A protein surface that mixes greasy side chains, charges and backbone polar groups poses a chemical problem: a binder must displace water from it while compensating every polar group it buries. Here that surface belongs to a bacterial DUF1653 domain-containing protein, and the binder is a 77-residue minibinder. All structures and binding outcomes below come from computation, and none from an experiment.

Target sequence: MSDLITPGKYMHYKGNVYEVLGTAKHSETEEDLVLYFPAKTPGQLWVRPLAMFLEYIELNGEKTQRFKKIQ

Starting binder: SEEVEPVFELPEGTSIRARVTTKNPEPVREYLRRVREEAERYEGNLNLMIQIIVRRMLELRERFGAKVVLLLKLPKS

The predicted pose of the binder on its target:
Amino acid sequence: MSDLITPGKYMHYKGNVYEVLGTAKHSETEEDLVLYFPAKTPGQLWVRPLAMFLEYIELNGEKTQRFKKIQ
Amino acid sequence: SEEVEPVFELPEGTSIRARVTTKNPEPVREYLRRVREEAERYEGNLNLMIQIIVRRMLELRERFGAKVVLLLKLPKS
Repeated sequence: MSDLITPGKYMHYKGNVYEVLGTAKHSETEEDLVLYFPAKTPGQLWVRPLAMFLEYIELNGEKTQRFKKIQ
Repeated sequence: SEEVEPVFELPEGTSIRARVTTKNPEPVREYLRRVREEAERYEGNLNLMIQIIVRRMLELRERFGAKVVLLLKLPKS
């Protein structure tokens, strides 16, 4: 499951760019997590469940990925 | 291969642990000592300490050809 995402740059559907460092496991829940940060603020670290990072959203009647890899 | 299992206990109940599988455990231990020293320079900035440790642990893959599994205990919100 963690191989569903690879390190690199991703674009949020609203246009902001993020960099994914990789994945980790939550030690208490065993949930897979994505480790990433906004490209504009590389000193930050954000964490989101892998399932939520990979989810699709509906935009103008079409499903699109919340985050799309661009690099 | 041997396993190196670093543990970084940080403020606010935060813990960053890994299982690092490597053929070169002593260079990995030395690298991790330097990571600890680097992170300690930013005591008081928990988010930055976490980012430094996580980035350096993931870099073990490229630097040493290691297999790295990270385990995180996050601050309670």

Each design edits the current lead, the best binder so far, and is compared with it. The first lead is the starting binder, which the calculation cannot place reliably on the target.

## Design 1

Problem: p.Arg17Thr removes a charge from the binder's second strand, and p.Leu72Tyr adds a ring to its third. Neither original residue has a known partner. What follows?

Solution: Predicted affinity decreases. The placement stays uncertain, so no contact explains the loss.

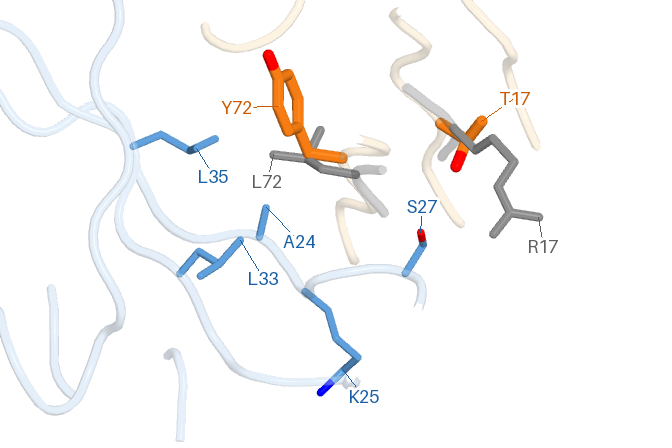
Edits p.Arg17Thr and p.Leu72Tyr, with old side chains gray, new ones orange, and target residues, including Lys25, Ser27 and Leu35, blue. In every panel, a dashed line is a polar contact in that particular model; the discussion ignores those that don't recur across predictions.

## Design 2

Problem: p.Arg55Val in the second helix and p.Leu71Arg in the third strand relocate a positive charge, again at positions without established contacts. Does its location matter?

Solution: Predicted binding is essentially unchanged. Val55 grazes target Leu21, while Arg71 lies against target Lys25 and forms a salt bridge with Glu30. These contacts bring no net advantage, and the lead stays.

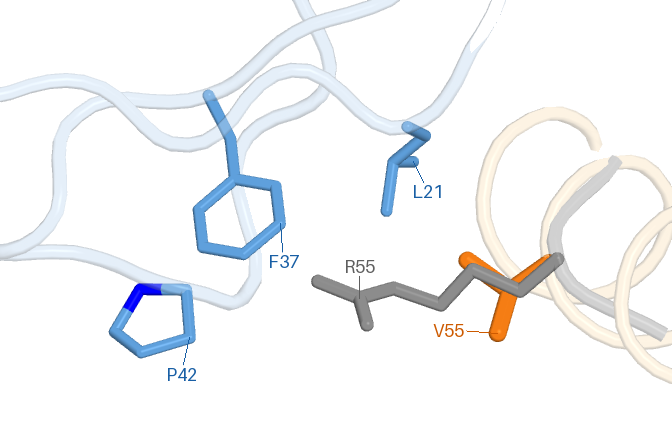
Edit p.Arg55Val with target Leu21, Phe37 and Pro42.

## Design 3

Problem: p.Gln51Tyr and p.Leu70Tyr put aromatic rings on the second helix and third strand of the still unplaced binder. What does the added bulk do?

Solution: The calculation disfavors the pair. With no dependable complex, neither tyrosine can be singled out.

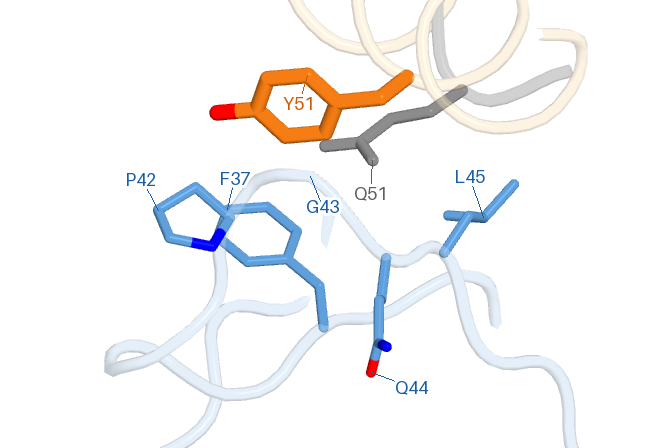
Edit p.Gln51Tyr with target Phe37, Pro42 and Gln44.

## Design 4

Problem: p.Gln51His and p.Arg55Ser exchange polar side chains one helical turn apart, neither with a defined partner. How does the binder respond?

Solution: Predicted affinity holds about level. The binding position remains unresolved, and the edits are dropped.

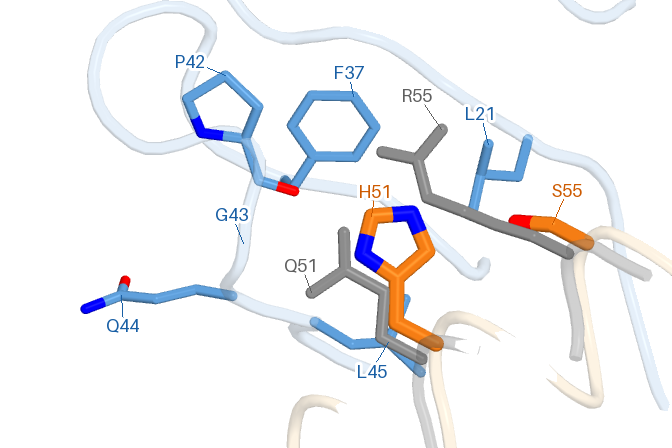
Edits p.Gln51His and p.Arg55Ser with target Leu21, Phe37 and Pro42.

## Design 5

Problem: p.Leu70Tyr and p.Leu71Asp replace neighboring third-strand leucines, whose contacts are unknown, with a ring and an acid. What is the effect?

Solution: Predicted binding is weaker, and the placement is still unreliable. Aspartate generally suits strands poorly, which may contribute.

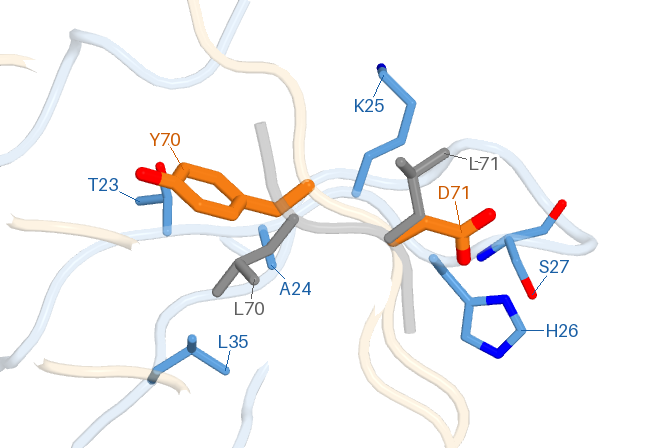
Edits p.Leu70Tyr and p.Leu71Asp with target Ala24, Lys25 and Ser27.

## Design 6

Problem: p.Leu71Asp now accompanies p.Gln51Asn, which shortens a helix amide. Neither original side chain has an assigned contact. Does the companion edit matter?

Solution: This pair is also disfavored by the calculation, with no trustworthy complex. Asp71 is common to two losses, though it is never tested alone.

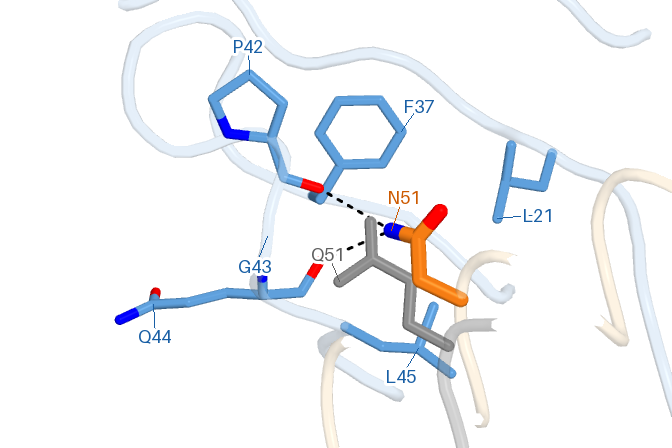
Edit p.Gln51Asn with target Leu21, Phe37 and Gln44.

## Design 7

Problem: p.Glu3Val trades an acid with no known partner for a branched hydrocarbon in the binder's first strand. What changes?

Solution: Predicted affinity hardly moves. Val3 makes no lasting contact with the target, and the starting binder remains the lead.

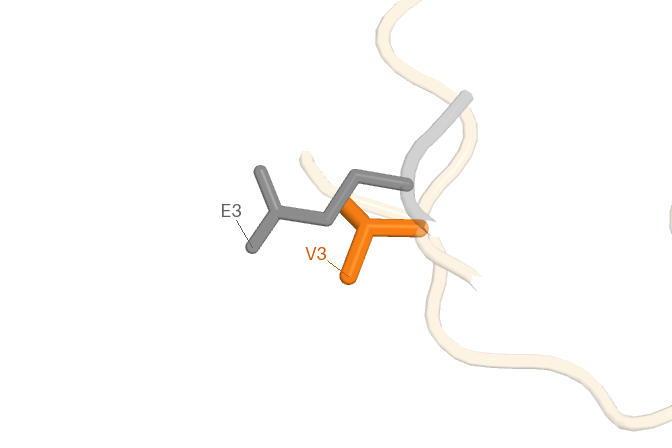
Edit p.Glu3Val, with no target residue near enough to draw.

## Design 8

Problem: p.Ile16Leu merely moves a methyl branch in the second strand, at a position with no established contact. Can the calculation tell the isomers apart?

Solution: It can: predicted affinity increases, and this becomes the current lead. Leu16 has no persistent target contact, so the effect is probably indirect, perhaps through the binder's own packing. The binder's third strand now pairs with the target around Lys25 and Ser27.

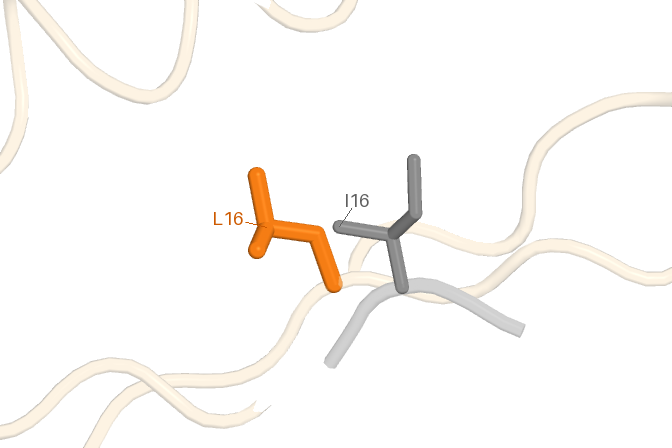
Edit p.Ile16Leu, with no target residue within drawing range.

## Design 9

Problem: p.Leu71Tyr and p.Leu72Met alter that strand. Binder Leu71 only brushes target Lys25, while Leu72 hydrogen-bonds through its backbone to Lys25 and Ser27. How do the replacements fare?

Solution: Predicted binding is much stronger, and both edits carry forward. Tyr71 rests against target Lys25, plausibly covering the hydrocarbon part of its side chain. Met72 keeps the backbone bonds and reaches target Leu35. Binder Lys73 and Leu74 also engage target Ser27 and His26, respectively, although Asn47 loses its packing against target Gln44. The two edits share the credit.

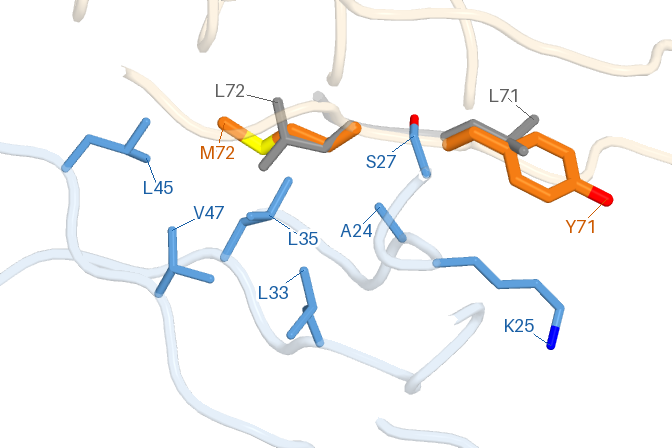
Edits p.Leu71Tyr and p.Leu72Met with target Lys25, Ser27 and Leu35.

## Design 10

Problem: Binder Val69 touches target Lys25, and Leu70 contacts target Ala24 while pairing its backbone with Lys25. What happens with p.Val69Pro and p.Leu70Val?

Solution: Predicted affinity decreases sharply, and the binder loses its defined position. Proline lacks an amide hydrogen and constrains the backbone, so it may distort the pairing strand. The shorter Val70 could also contribute.

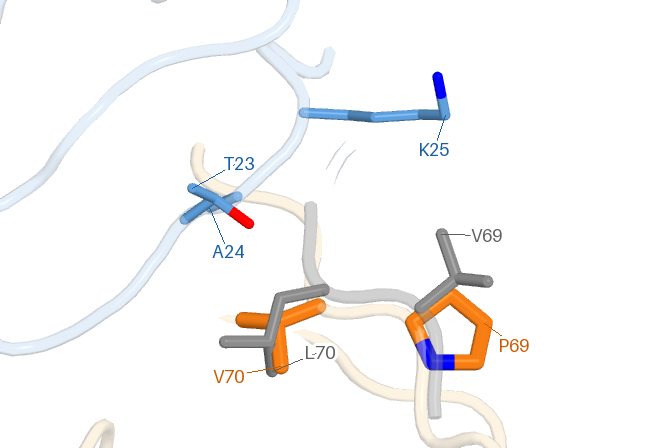
Edits p.Val69Pro and p.Leu70Val with target Thr23, Ala24 and Lys25.

## Design 11

Problem: p.Leu70Tyr enlarges the residue against target Ala24, while p.Tyr71Gln replaces the ring against target Lys25 with an amide. What comes of shifting the aromatic group by one position?

Solution: The calculation strongly disfavors it and finds no reliable placement. Neighboring strand side chains point in opposite directions, so a ring at 70 probably cannot substitute for one at 71. It may also crowd the interface.

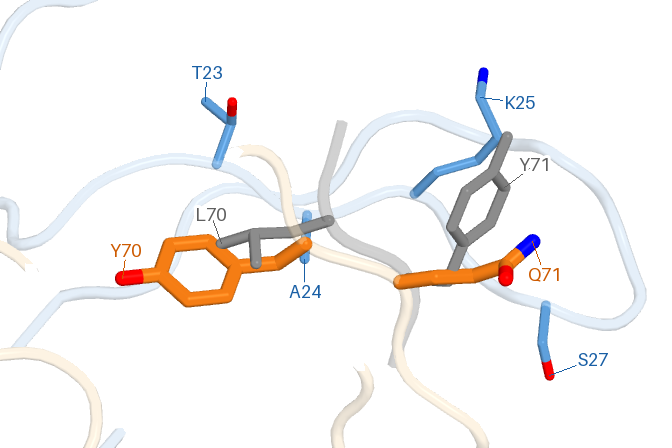
Edits p.Leu70Tyr and p.Tyr71Gln with target Ala24, Lys25 and Ser27.

## Design 12

Problem: p.Pro6Ala changes a first-strand residue with no steady partner. p.Met72Leu restores leucine where methionine touches target Leu35 and bonds through its backbone to Lys25 and Ser27. Which way does the prediction go?

Solution: Predicted affinity increases, giving a new lead. Ala6 makes no regular contact, while Leu72 keeps the backbone bonds and meets target Val47. The binder shifts: Met57 and Leu58 settle against target Met1, and Val68 pairs backbones with it, while binder Gln51 gives up target Phe37, Pro42 and Gln44. This new anchorage may explain the gain, but either edit could cause it.

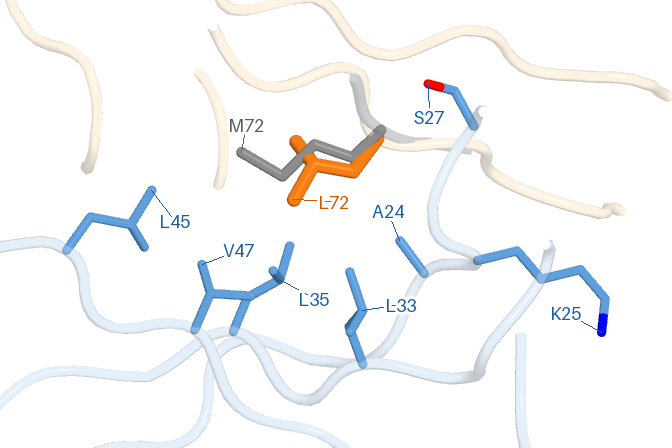
Edit p.Met72Leu with target Lys25, Leu35 and Val47.

## Design 13

Problem: In the second helix, binder Asn47 touches target Leu45 and hydrogen-bonds to the backbones of Pro42 and Gln44. Binder Tyr71 lies across target Lys25, Ser27 and Glu30. What do p.Asn47Thr and p.Tyr71Phe do?

Solution: The calculation favors them, and both join the lead. Thr47 nestles among target Leu21, Phe37, Gly43 and Leu45 and hydrogen-bonds to the Gly43 backbone. Its methyl and hydroxyl seem to suit a greasy patch bordered by a loop. Phe71 retains tyrosine's partners, suggesting that the phenolic hydroxyl is dispensable. Neither edit is tested separately.

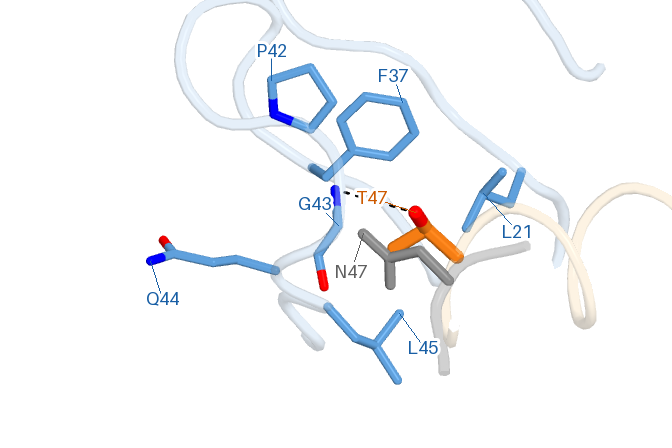
Edit p.Asn47Thr with target Leu21, Phe37, Gly43 and Leu45.

## Design 14

Problem: p.Leu58Phe enlarges a helix residue touching target Met1 and Pro7. p.Leu72Ala shrinks the strand residue that now contacts target Leu35 and Val47. How does this redistribution of bulk fare?

Solution: Predicted binding is far weaker. Phe58 keeps the same partners, and Ala72 keeps its backbone bonds but reaches neither Leu35 nor Val47. Lost hydrophobic burial is the likely cost, although a poor fit of Phe58 is not excluded.

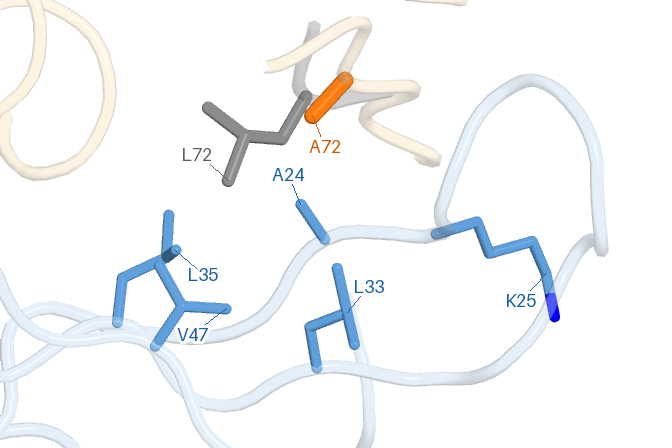
Edit p.Leu72Ala with target Lys25, Leu35 and Val47.

## Design 15

Problem: Binder Arg61, in the second helix, forms a salt bridge with target Asp3, and Phe71 covers target Lys25, Ser27 and Glu30. What follows from p.Arg61Asn and p.Phe71Ala?

Solution: Predicted affinity decreases steeply, and the placement becomes uncertain. A charge pair and a broad contact surface disappear together, so either loss, or both, could be responsible.

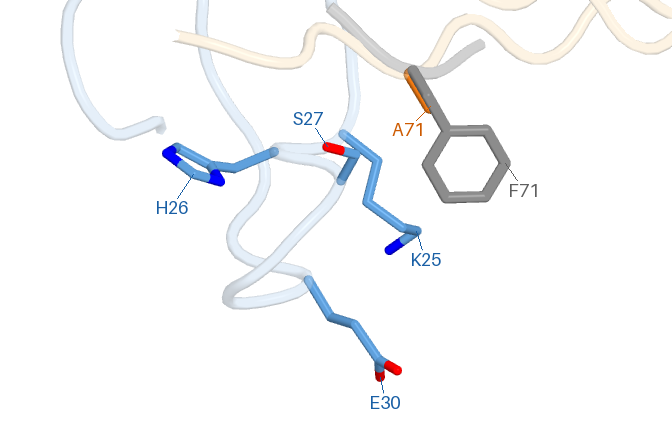
Edit p.Phe71Ala with target Lys25, Ser27 and Glu30.

## Design 16

Problem: p.Arg61Asp reverses the charge facing target Asp3, and p.Leu72Met returns methionine to the position against target Leu35 and Val47. What is the result?

Solution: The pair is heavily disfavored by the calculation. Asp61 finds no stable partner, and Met72 retains Leu35 but loses Val47. Binder Met57 and Val68 stop packing against target Met1, and Thr47 leaves Leu21, despite new hydrogen bonds to target Leu45 and Ser27. Because Met72 appears in an earlier lead, the lost salt bridge and possible repulsion from Asp3 are the likelier causes.

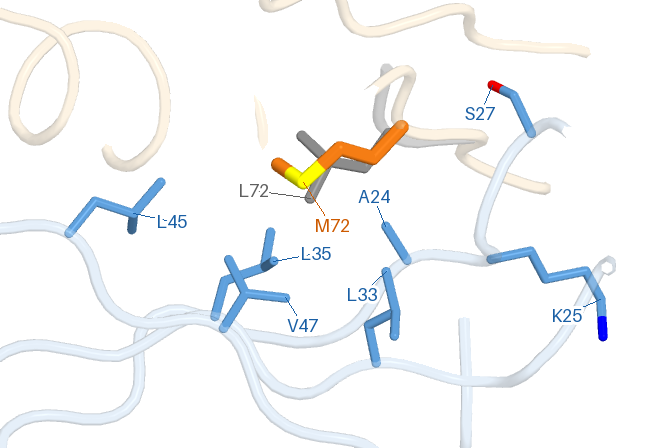
Edit p.Leu72Met with target Lys25, Leu35 and Val47.

## Design 17

Problem: p.Val69Phe puts a ring where valine touches target Lys25. p.Leu74Ile changes a loop residue that just skims target Val47. How are these hydrophobic exchanges received?

Solution: Predicted binding becomes much weaker, with no dependable arrangement of the two proteins. Phe69 may be too bulky beside the paired strands, but without contacts that remains a guess, and Ile74 may share responsibility.

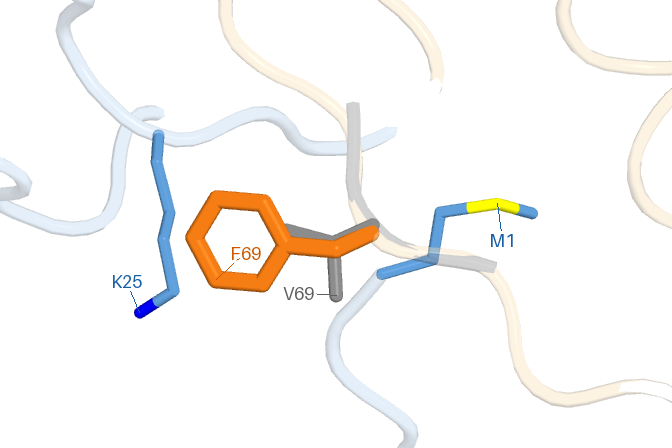
Edit p.Val69Phe, laid onto the earlier design's pose, with target Met1 and Lys25.

## Design 18

Problem: p.Thr47Asp introduces a charge among target Leu21, Phe37, Gly43 and Leu45, and p.Leu72Tyr sets a ring against target Leu35 and Val47. What does the calculation make of them?

Solution: Predicted affinity decreases. Tyr72 preserves leucine's contacts, but Asp47 retains only Leu45, now hydrogen-bonding to its backbone. The helix's contacts rearrange, with binder Gln51 gaining target Phe37 and Pro42 while Ile50 loses Leu21. A carboxylate probably suits this greasy patch poorly, though Tyr72, also present in disfavored design 1, may contribute.

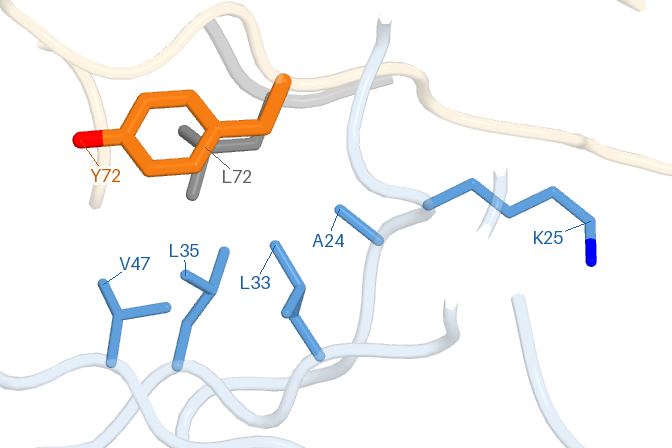
Edit p.Leu72Tyr with target Lys25, Leu35 and Val47.

## The best design and what the target wants

Design 13 is the best overall, with a confidently modelled interface and far stronger predicted binding than the start. Its net edits are p.Pro6Ala, p.Ile16Leu, p.Asn47Thr and p.Leu71Phe.

Final binder: SEEVEAVFELPEGTSLRARVTTKNPEPVREYLRRVREEAERYEGNLTLMIQIIVRRMLELRERFGAKVVLFLKLPKS

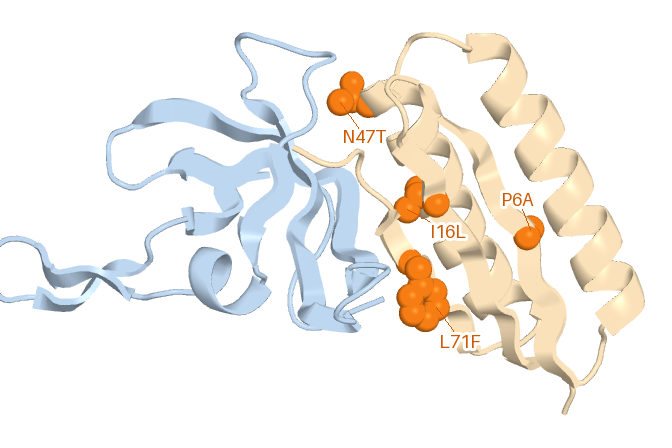
The final complex, with the target pale blue, the binder pale orange and side chains differing from the start as orange spheres.

The predictions favor a regular binder strand at positions 68 to 72, pairing its backbone with target Met1, Lys25 and Ser27. Along it, they favor valine at 69, leucine at 70 against target Ala24, an aromatic ring at 71 across target Lys25, and a sizable aliphatic residue at 72 reaching target Leu35 and Val47.

In the second helix, the favored design has a small, neutral threonine at 47, which joins Leu46 and Ile50 in covering the target's greasy patch around Leu21 and Leu45. Binder Met57 and Leu58 hold target Met1, and a positive charge at 61 meets target Asp3. Leucine at 16 helps without steadily touching the target.

The calculation disfavors designs with proline or phenylalanine at 69, tyrosine at 70, small or polar replacements for the ring at 71, alanine at 72, an acid at 47, or loss of the charge at 61. Each of these warnings comes from paired edits, so it is firmer for the combination than for the single residue.